User: The target is a serine-threonine/tyrosine-protein kinase catalytic domain-containing protein from Citrus.

Target sequence: MTGDVYSFGILLLEMFTRRRPTDNMFNDGLTLHGYAKMALPQKVMEIVDPSLLLDHENERIRIEECLVAVVRTGVFCSMESPSERIQMTDVVAKLCAAREIFTGRSI

Starting minibinder: MSERKKREVLEALRRYFPDPEIVDRLGREIAASPSPEEVLEAILEVARSEIRRALSAPPRDREALFDLAVRMAKGYYVARDLLEQ

Co-folded model of the target and the binder:
């Protein structure tokens, strides 16, 4: 059972961009997956939910690194070819790592 | 798919979805699912509903968003592993 790693990937992208896969901007071949993939890695801050960036100037580099990692994970879950998709064990590992980066603010 | 397996999956999911209301919904959706594939899809649909609810409220803690993502991934993975047994 290959499960729906694809569906989980789309869910992650919705979660961190606040864009539904059915958003009106996604038409004429543009998808949430494609939108996120084209932003990686340098334009991720342009597509993420802007409320995730509020008032953390001293942590900005760490927060940006974490958000790139999560968006990359969502993109690799949702690759068009099933053989290109990462597995759920990789997803769990990558999300745990991103959370550690995000929560490590008092070093 | 047996009622015993459905209960086993639901019990494992309690660790990752501590809200009783969410667990009750998972229980209903899983009970209505005739196959392992539909159980997994039901888990994702409940998770999607939770994400959309969380996004409708003002964000107060970015850590909570990452925690939710981690818990959903772990819960989905554990459920899939149990269903493949």
């Amino acid at each position: 059972m290959t499960g729906d790693v694809y569906s989980f990937g789309i869910l992650l992208l919705e979660m961190f961009t606040r864009r539904r896969p059915t958003d009106n901007m996604f038409n004429d071949g543009l998808t949430l997956h494609g939108y996120a993939k084209m932003a990686l890695p340098q334009k991720v801050m342009e597509i993420v939910d802007p409320s995730l960036l509020l008032d953390h100037e001293n942590e900005r580099i760490r927060i940006e690194e974490c958000l790139v990692a999560v968006v990359r994970t969502g993109v690799f879950c949702s690759m068009e070819s099933p053989s290109e998709r990462i597995q759920m064990t990789d997803v769990v590992a990558k999300l745990c790592a991103a959370r550690e980066i995000f929560t490590g603010r008092s070093i | 798919m047996s009622e015993r397996k459905k209960r086993e999956v639901l019990e494992a999911l309690r660790r990752y979805f501590p809200d009783p209301e969410i667990v009750d919904r998972l229980g209903r959706e899983i009970a209505a699912s005739p196959s392992p594939e539909e159980v997994l899809e039901a888990i994702l649909e409940v998770a999607r509903s939770e994400i959309r609810r969380a996004l409708s409220a003002p964000p107060r803690d970015r850590e909570a968003l990452f925690d939710l993502a981690v818990r959903m991934a772990k819960g989905y993975y554990v459920a899939r592993d149990l269903l493949e047994q």

Model: Every structure and binding outcome here comes from computation rather than experiment.

User: Binder Arg62, in helix 4, hydrogen-bonds to target His56 and the backbone of Leu52 and Leu54, and touches Phe102. Does p.Arg62Tyr strengthen or weaken the predicted complex?

Model: It does neither, so the starting design remains the reference. Tyrosine keeps target Leu52 and Phe102 and hydrogen-bonds to Asp49 instead, while binder Glu63 gains a salt bridge with target Arg105. These gains may offset the lost bonds.

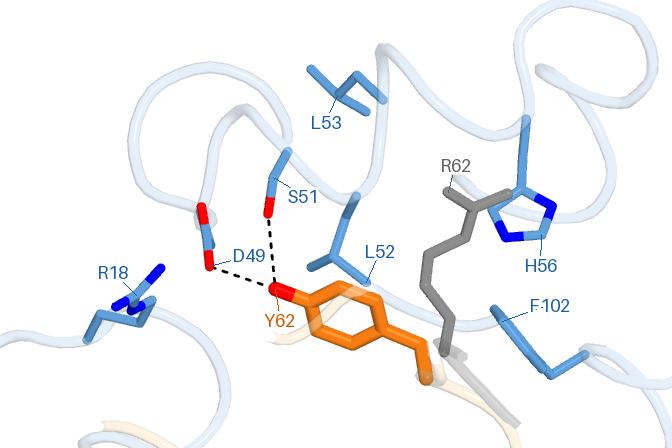
Position 62 in p.Arg62Tyr near target Asp49, Leu52, His56 and Phe102, with the old side chain gray, the new one orange and target residues blue. Dashes in these pictures mark polar contacts in a single prediction; the description keeps to bonds found in a majority of the models.

User: Binder Leu44, in helix 3, rests against target Phe8. Would a p.Leu44Lys mutant be expected to lose grip?

Model: Yes, its predicted grip loosens greatly. Lysine leaves Phe8 and only grazes target Leu11. A charged side chain is probably a poor substitute for leucine against an aromatic ring.

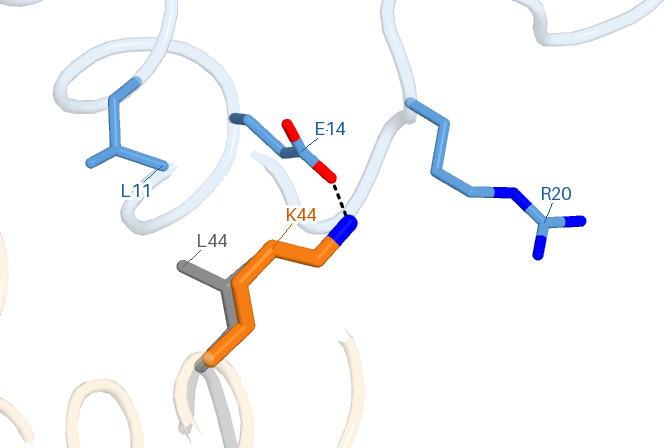
p.Leu44Lys near target Leu11, Glu14 and Arg20, with the old binder superimposed on the new pose.

User: Binder Phe66, in helix 4, sits among target Phe16, Cys66, Val70, Arg99 and Phe102. Would p.Phe66Ser disrupt modelled binding?

Model: Yes, severely. The mutant has no reliable predicted placement on the target. Small, polar serine presumably leaves this largely hydrophobic pocket unfilled.

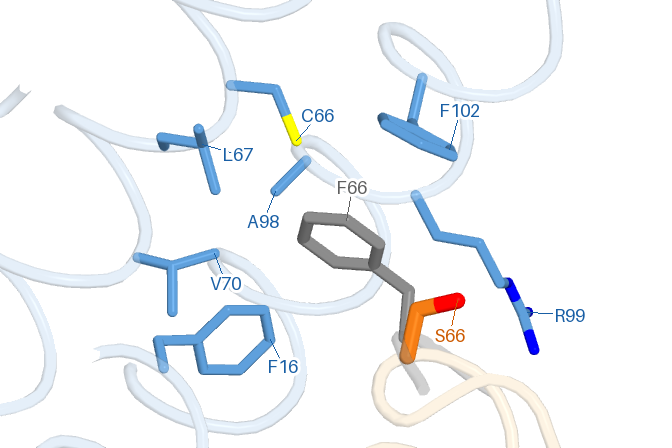
p.Phe66Ser overlaid on the earlier pose, near target Phe16, Cys66, Val70 and Phe102.

User: Binder Pro36, in helix 3, makes no lasting target contact. Is p.Pro36Asn predicted to strengthen or weaken binding?

Model: Neither; predicted binding stays about the same, and the reference stands. Asparagine also makes no consistent contact, which likely explains the indifference.

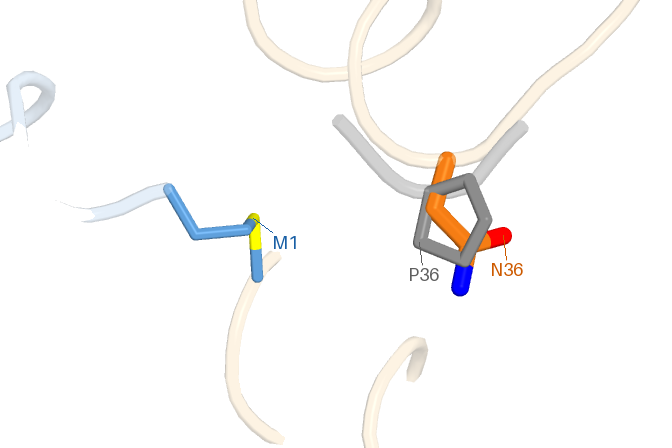
p.Pro36Asn with target Met1.

User: Binder Lys74, in helix 4, touches target Val92 and lies near the like-charged Arg99. Is p.Lys74Glu a help, a hindrance or neither?

Model: A hindrance to predicted binding. Glutamate keeps Val92 and removes the like-charge pairing, but forms no salt bridge, and binder Phe66 loses target Arg99. The contacts do not clearly explain why a seemingly favorable charge reversal does worse.

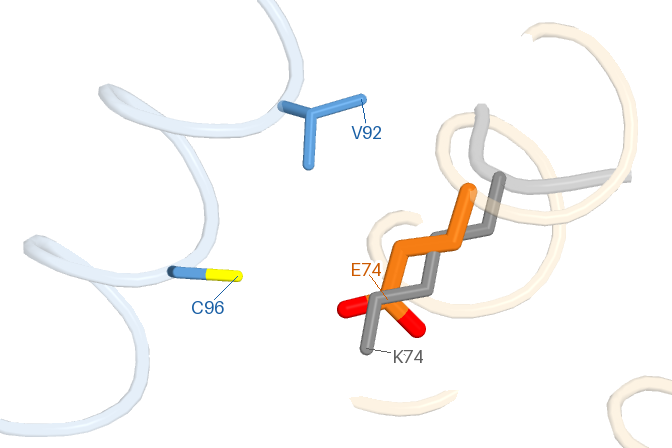
p.Lys74Glu beside target Val92 and Cys96.

User: Binder Arg48, in helix 3, lies against target Leu11. Does p.Arg48Leu strengthen or weaken the complex?

Model: It weakens the modelled complex sharply, leaving no dependable binding arrangement. That contact alone does not explain it, since leucine should suit Leu11. Arginine's reach, or its charge near target Glu14, may matter.

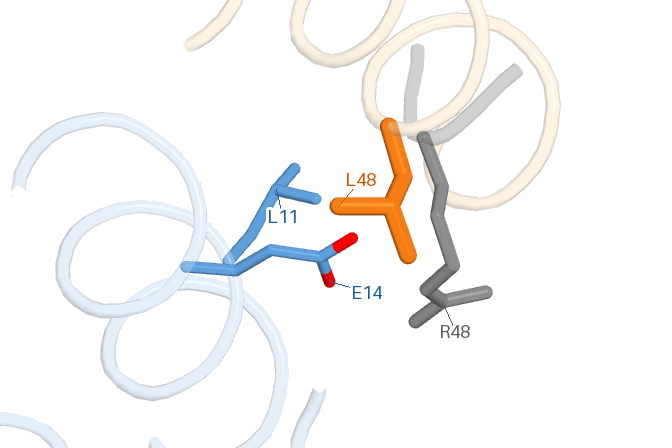
p.Arg48Leu overlaid on the earlier pose, near target Leu11 and Glu14.

User: Binder Arg52, a turn further along, forms a salt bridge with target Glu14 but sits near the positive Arg20. Would p.Arg52Gln lose grip?

Model: No, its predicted grip stays about the same, and the mutation is not kept. Glutamine only brushes those residues. Binder Arg48 takes over both the salt bridge and the proximity to Arg20, which probably compensates.

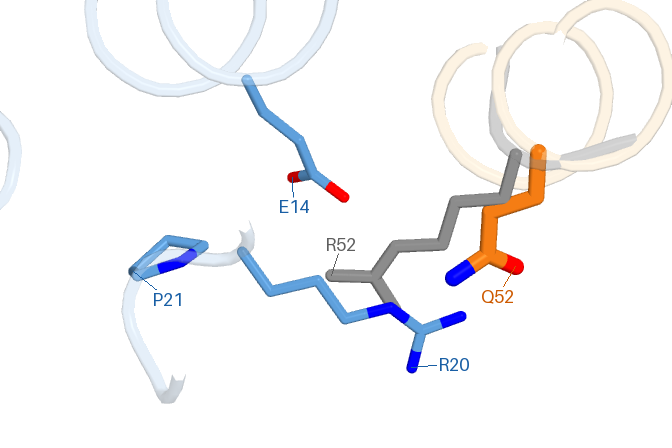
p.Arg52Gln near target Glu14, Arg20 and Pro21.

User: Binder Tyr76, in helix 4, touches target Met88. Would p.Tyr76Trp disrupt binding?

Model: No, predicted binding looks undisturbed, and tyrosine stays. Tryptophan holds Met88 and also reaches target Asp4, but the larger ring apparently brings no net benefit.

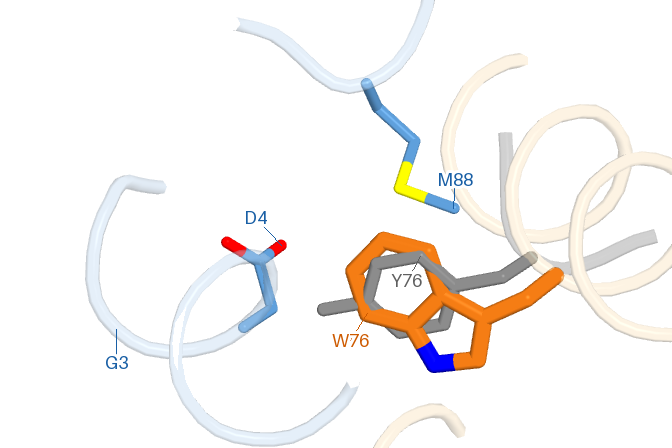
p.Tyr76Trp near target Gly3, Asp4 and Met88.

User: Binder Ala73, in helix 4, meets target Phe8. Is p.Ala73Gly predicted to strengthen or weaken binding?

Model: It is predicted to weaken it greatly, and the binder's position becomes uncertain. Glycine removes the methyl group facing Phe8 and tends to destabilize helices; either effect could contribute.

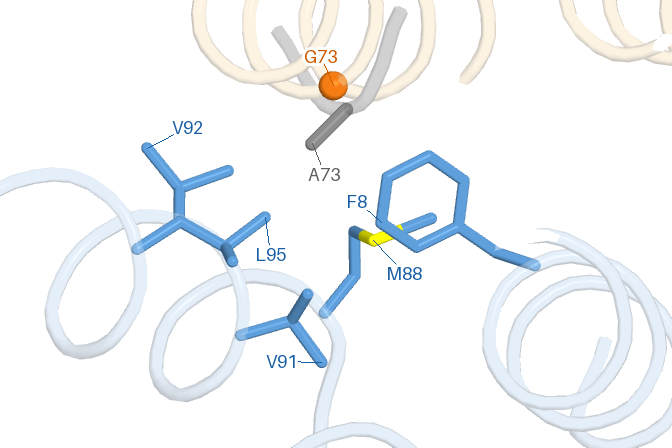
p.Ala73Gly near target Phe8, Val91, Val92 and Leu95.

User: Back at binder Phe66, with its pocket of target Phe16, Cys66, Val70, Arg99 and Phe102, what is your verdict on p.Phe66Met?

Model: A help to predicted binding, and this mutant becomes the reference. Methionine keeps target Val70, Arg99 and Phe102, and trades Phe16 and Cys66 for Leu95 and Ala98. Unlike serine, it remains large and hydrophobic, and its flexibility may let it follow the pocket's shape.

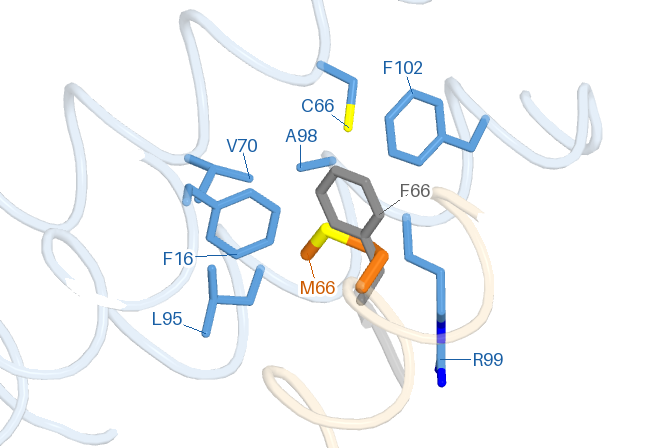
p.Phe66Met among target Phe16, Val70, Leu95, Ala98, Arg99 and Phe102.

User: Binder Ala69, in helix 4, nestles against target Met15 and Phe16. Does p.Ala69Phe strengthen or weaken the complex?

Model: It weakens the predicted complex drastically, and no convincing docked arrangement emerges. The surroundings are hydrophobic, but the helix probably lies too close to the target to admit a ring.

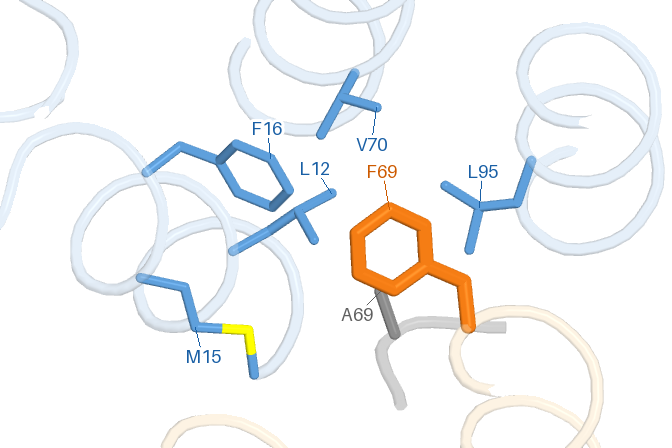
p.Ala69Phe near target Leu12, Met15 and Phe16.

User: Binder Tyr77, in helix 4, contacts target Met88 and Thr89. Would a p.Tyr77Lys mutant lose grip?

Model: No, its predicted grip tightens, making it the reference, with Met66 retained. Lysine keeps both contacts and adds target Val92. No salt bridge appears, so the benefit may come from its flexible hydrocarbon stem lying along the target while the charged tip stays in water.

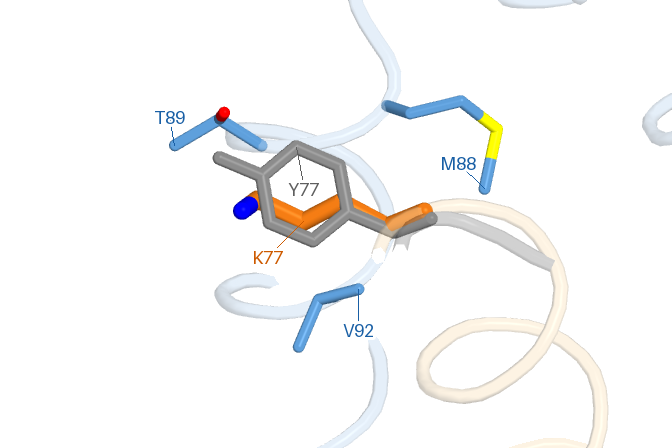
p.Tyr77Lys beside target Met88, Thr89 and Val92.

User: Would p.Tyr76Leu, replacing the binder tyrosine that touches target Met88, disrupt binding?

Model: No, it enhances predicted binding, and Leu76 joins Met66 and Lys77 in the reference. Leucine contacts target Asp4, Phe8 and Met88. Binder Leu40 and Leu44 also reach Asp4, and binder Arg62 gains a salt bridge with target Glu59, although binder Met72 loses Phe8 and Met66 loses target Leu95. Tryptophan reached Asp4 without benefit, so the contact with Phe8, or closer seating around a smaller side chain, is the likelier cause.

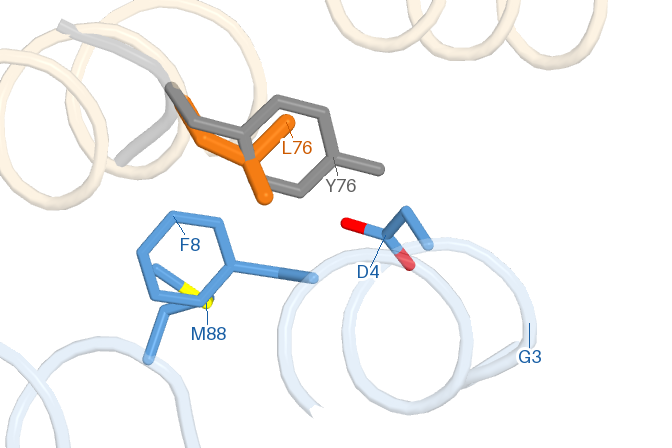
p.Tyr76Leu near target Asp4, Phe8 and Met88.

User: Binder Arg80, in helix 4, now forms a salt bridge with target Asp4, hydrogen-bonds to the Met1 backbone and touches Met88. Is p.Arg80Gln predicted to strengthen or weaken binding?

Model: Neither; predicted binding is about level, so arginine stays. Glutamine retains only Met88, while binder Met66 regains target Leu95 and loses Phe16. The lost polar bonds may be worth little because water competes for them at the interface's edge.

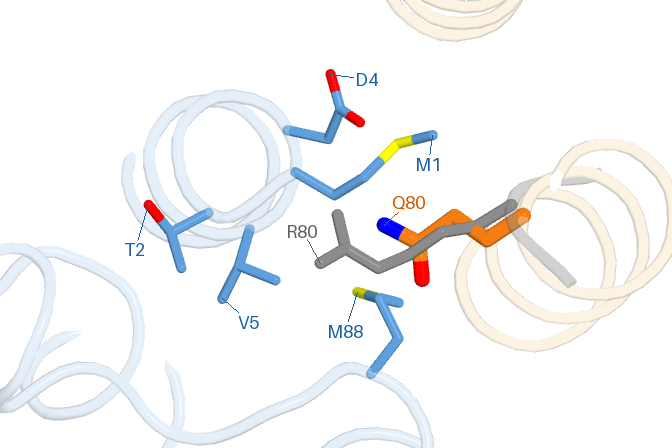
p.Arg80Gln near target Met1, Asp4 and Met88.

User: Binder Ile51, in helix 3, leans on target Leu11 and Met15. Is p.Ile51Tyr a help, a hindrance or neither?

Model: Neither, really, in the predictions, and isoleucine stays. Tyrosine keeps Met15 and exchanges Leu11 for target Glu14, while binder Ala69 loses Met15. There seems to be room for a ring here, but no reward.

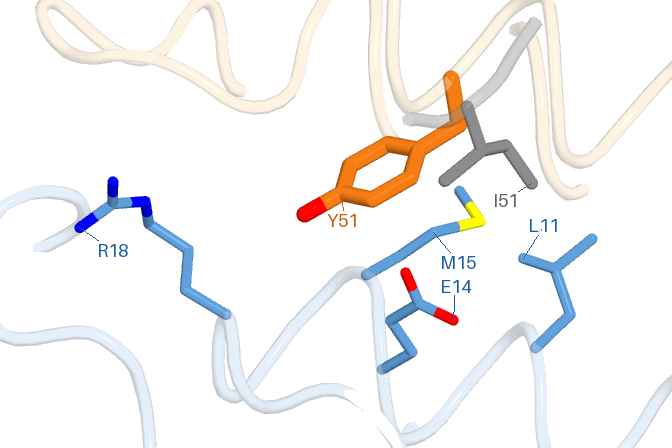
p.Ile51Tyr near target Leu11, Glu14 and Met15.

User: Binder Arg14, in helix 1, has no persistent target contact. Does p.Arg14Lys strengthen or weaken the complex?

Model: It does neither in the model, and the reference is unchanged. Lysine preserves the charge and also stays clear of the target, so little effect is unsurprising.

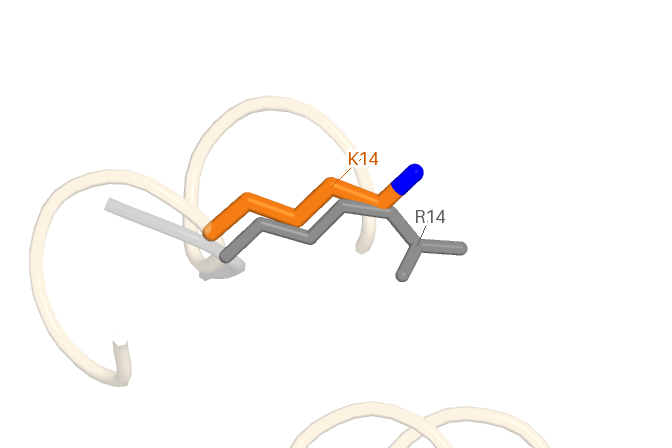
p.Arg14Lys, with no target residue close enough to draw.

User: Binder Met66 now contacts target Phe16, Cys66, Val70, Ala98, Arg99 and Phe102. Would the reversion p.Met66Phe lose grip?

Model: No, its predicted grip is about the same, and methionine is retained. Phenylalanine keeps all those contacts except target Cys66. Methionine's earlier advantage therefore may depend on the rest of the design, including positions 76 and 77. Either large hydrophobic residue seems to serve here.

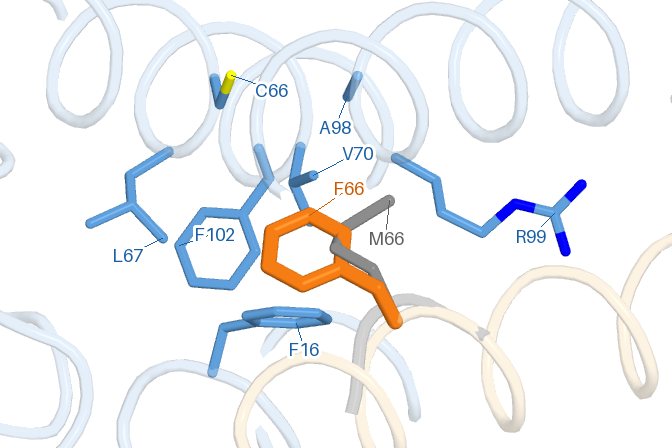
p.Met66Phe among target Phe16, Val70, Ala98, Arg99 and Phe102.

User: Binder Ala73 still faces target Phe8. Would p.Ala73Gln disrupt binding?

Model: Yes, predicted binding is badly disrupted. Glutamine keeps Phe8 and adds target Val91, Val92 and Leu95, but binder Leu76 loses target Asp4. The extra contacts probably come at the cost of crowding a polar amide into a hydrophobic space. With glycine also faring poorly, alanine appears to be a close fit.

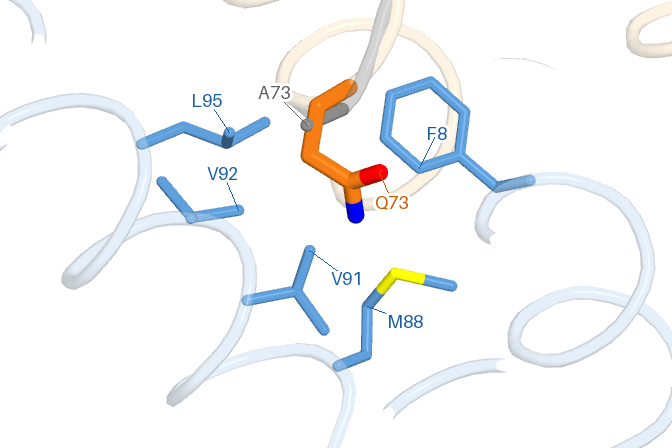
p.Ala73Gln among target Phe8, Val91, Val92 and Leu95.

User: Which design is best overall?

Model: The one carrying p.Phe66Met, p.Tyr76Leu and p.Tyr77Lys. It is predicted to bind far better than the starting design, with a confidently modelled interface.

Its sequence: MSERKKREVLEALRRYFPDPEIVDRLGREIAASPSPEEVLEAILEVARSEIRRALSAPPRDREALMDLAVRMAKGLKVARDLLEQ

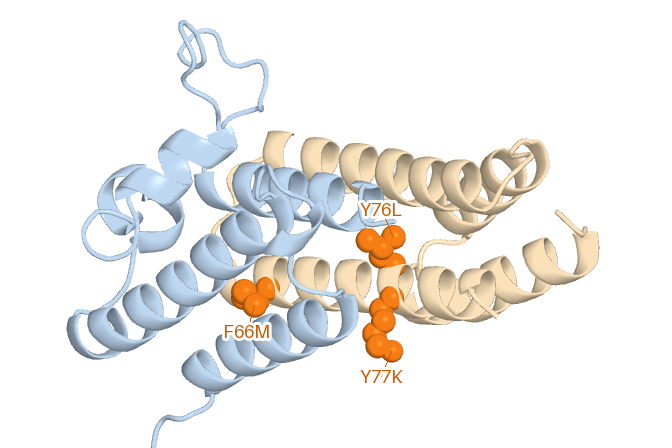
The whole final complex, with the target pale blue, the binder pale orange and the side chains that differ from the start as orange spheres.

User: What does this target want from a binder?

Model: The predictions favor a closely fitted, mostly hydrophobic face on binder helices 3 and 4. Position 66 needs a large nonpolar side chain, methionine or phenylalanine, for the pocket around target Phe16, Val70 and Phe102. Target Phe8 is best met by binder Leu44, Ala73 and Leu76, and binder position 69 favors alanine against target Met15. Near target Met88, leucine at 76 and lysine at 77 do better than the original tyrosines.

They also favor keeping binder Arg48 and Lys74, though the reasons are less clear. Binder positions 51, 52, 62 and 80 each tolerate the substitution tried, as do the noncontacting 14 and 36.

The changes to avoid, by these predictions, are a charge at 44, a small polar residue at 66, bulk at 69, glycine or glutamine at 73, leucine at 48 and glutamate at 74. A snug fit appears to matter more than simply touching more of the target.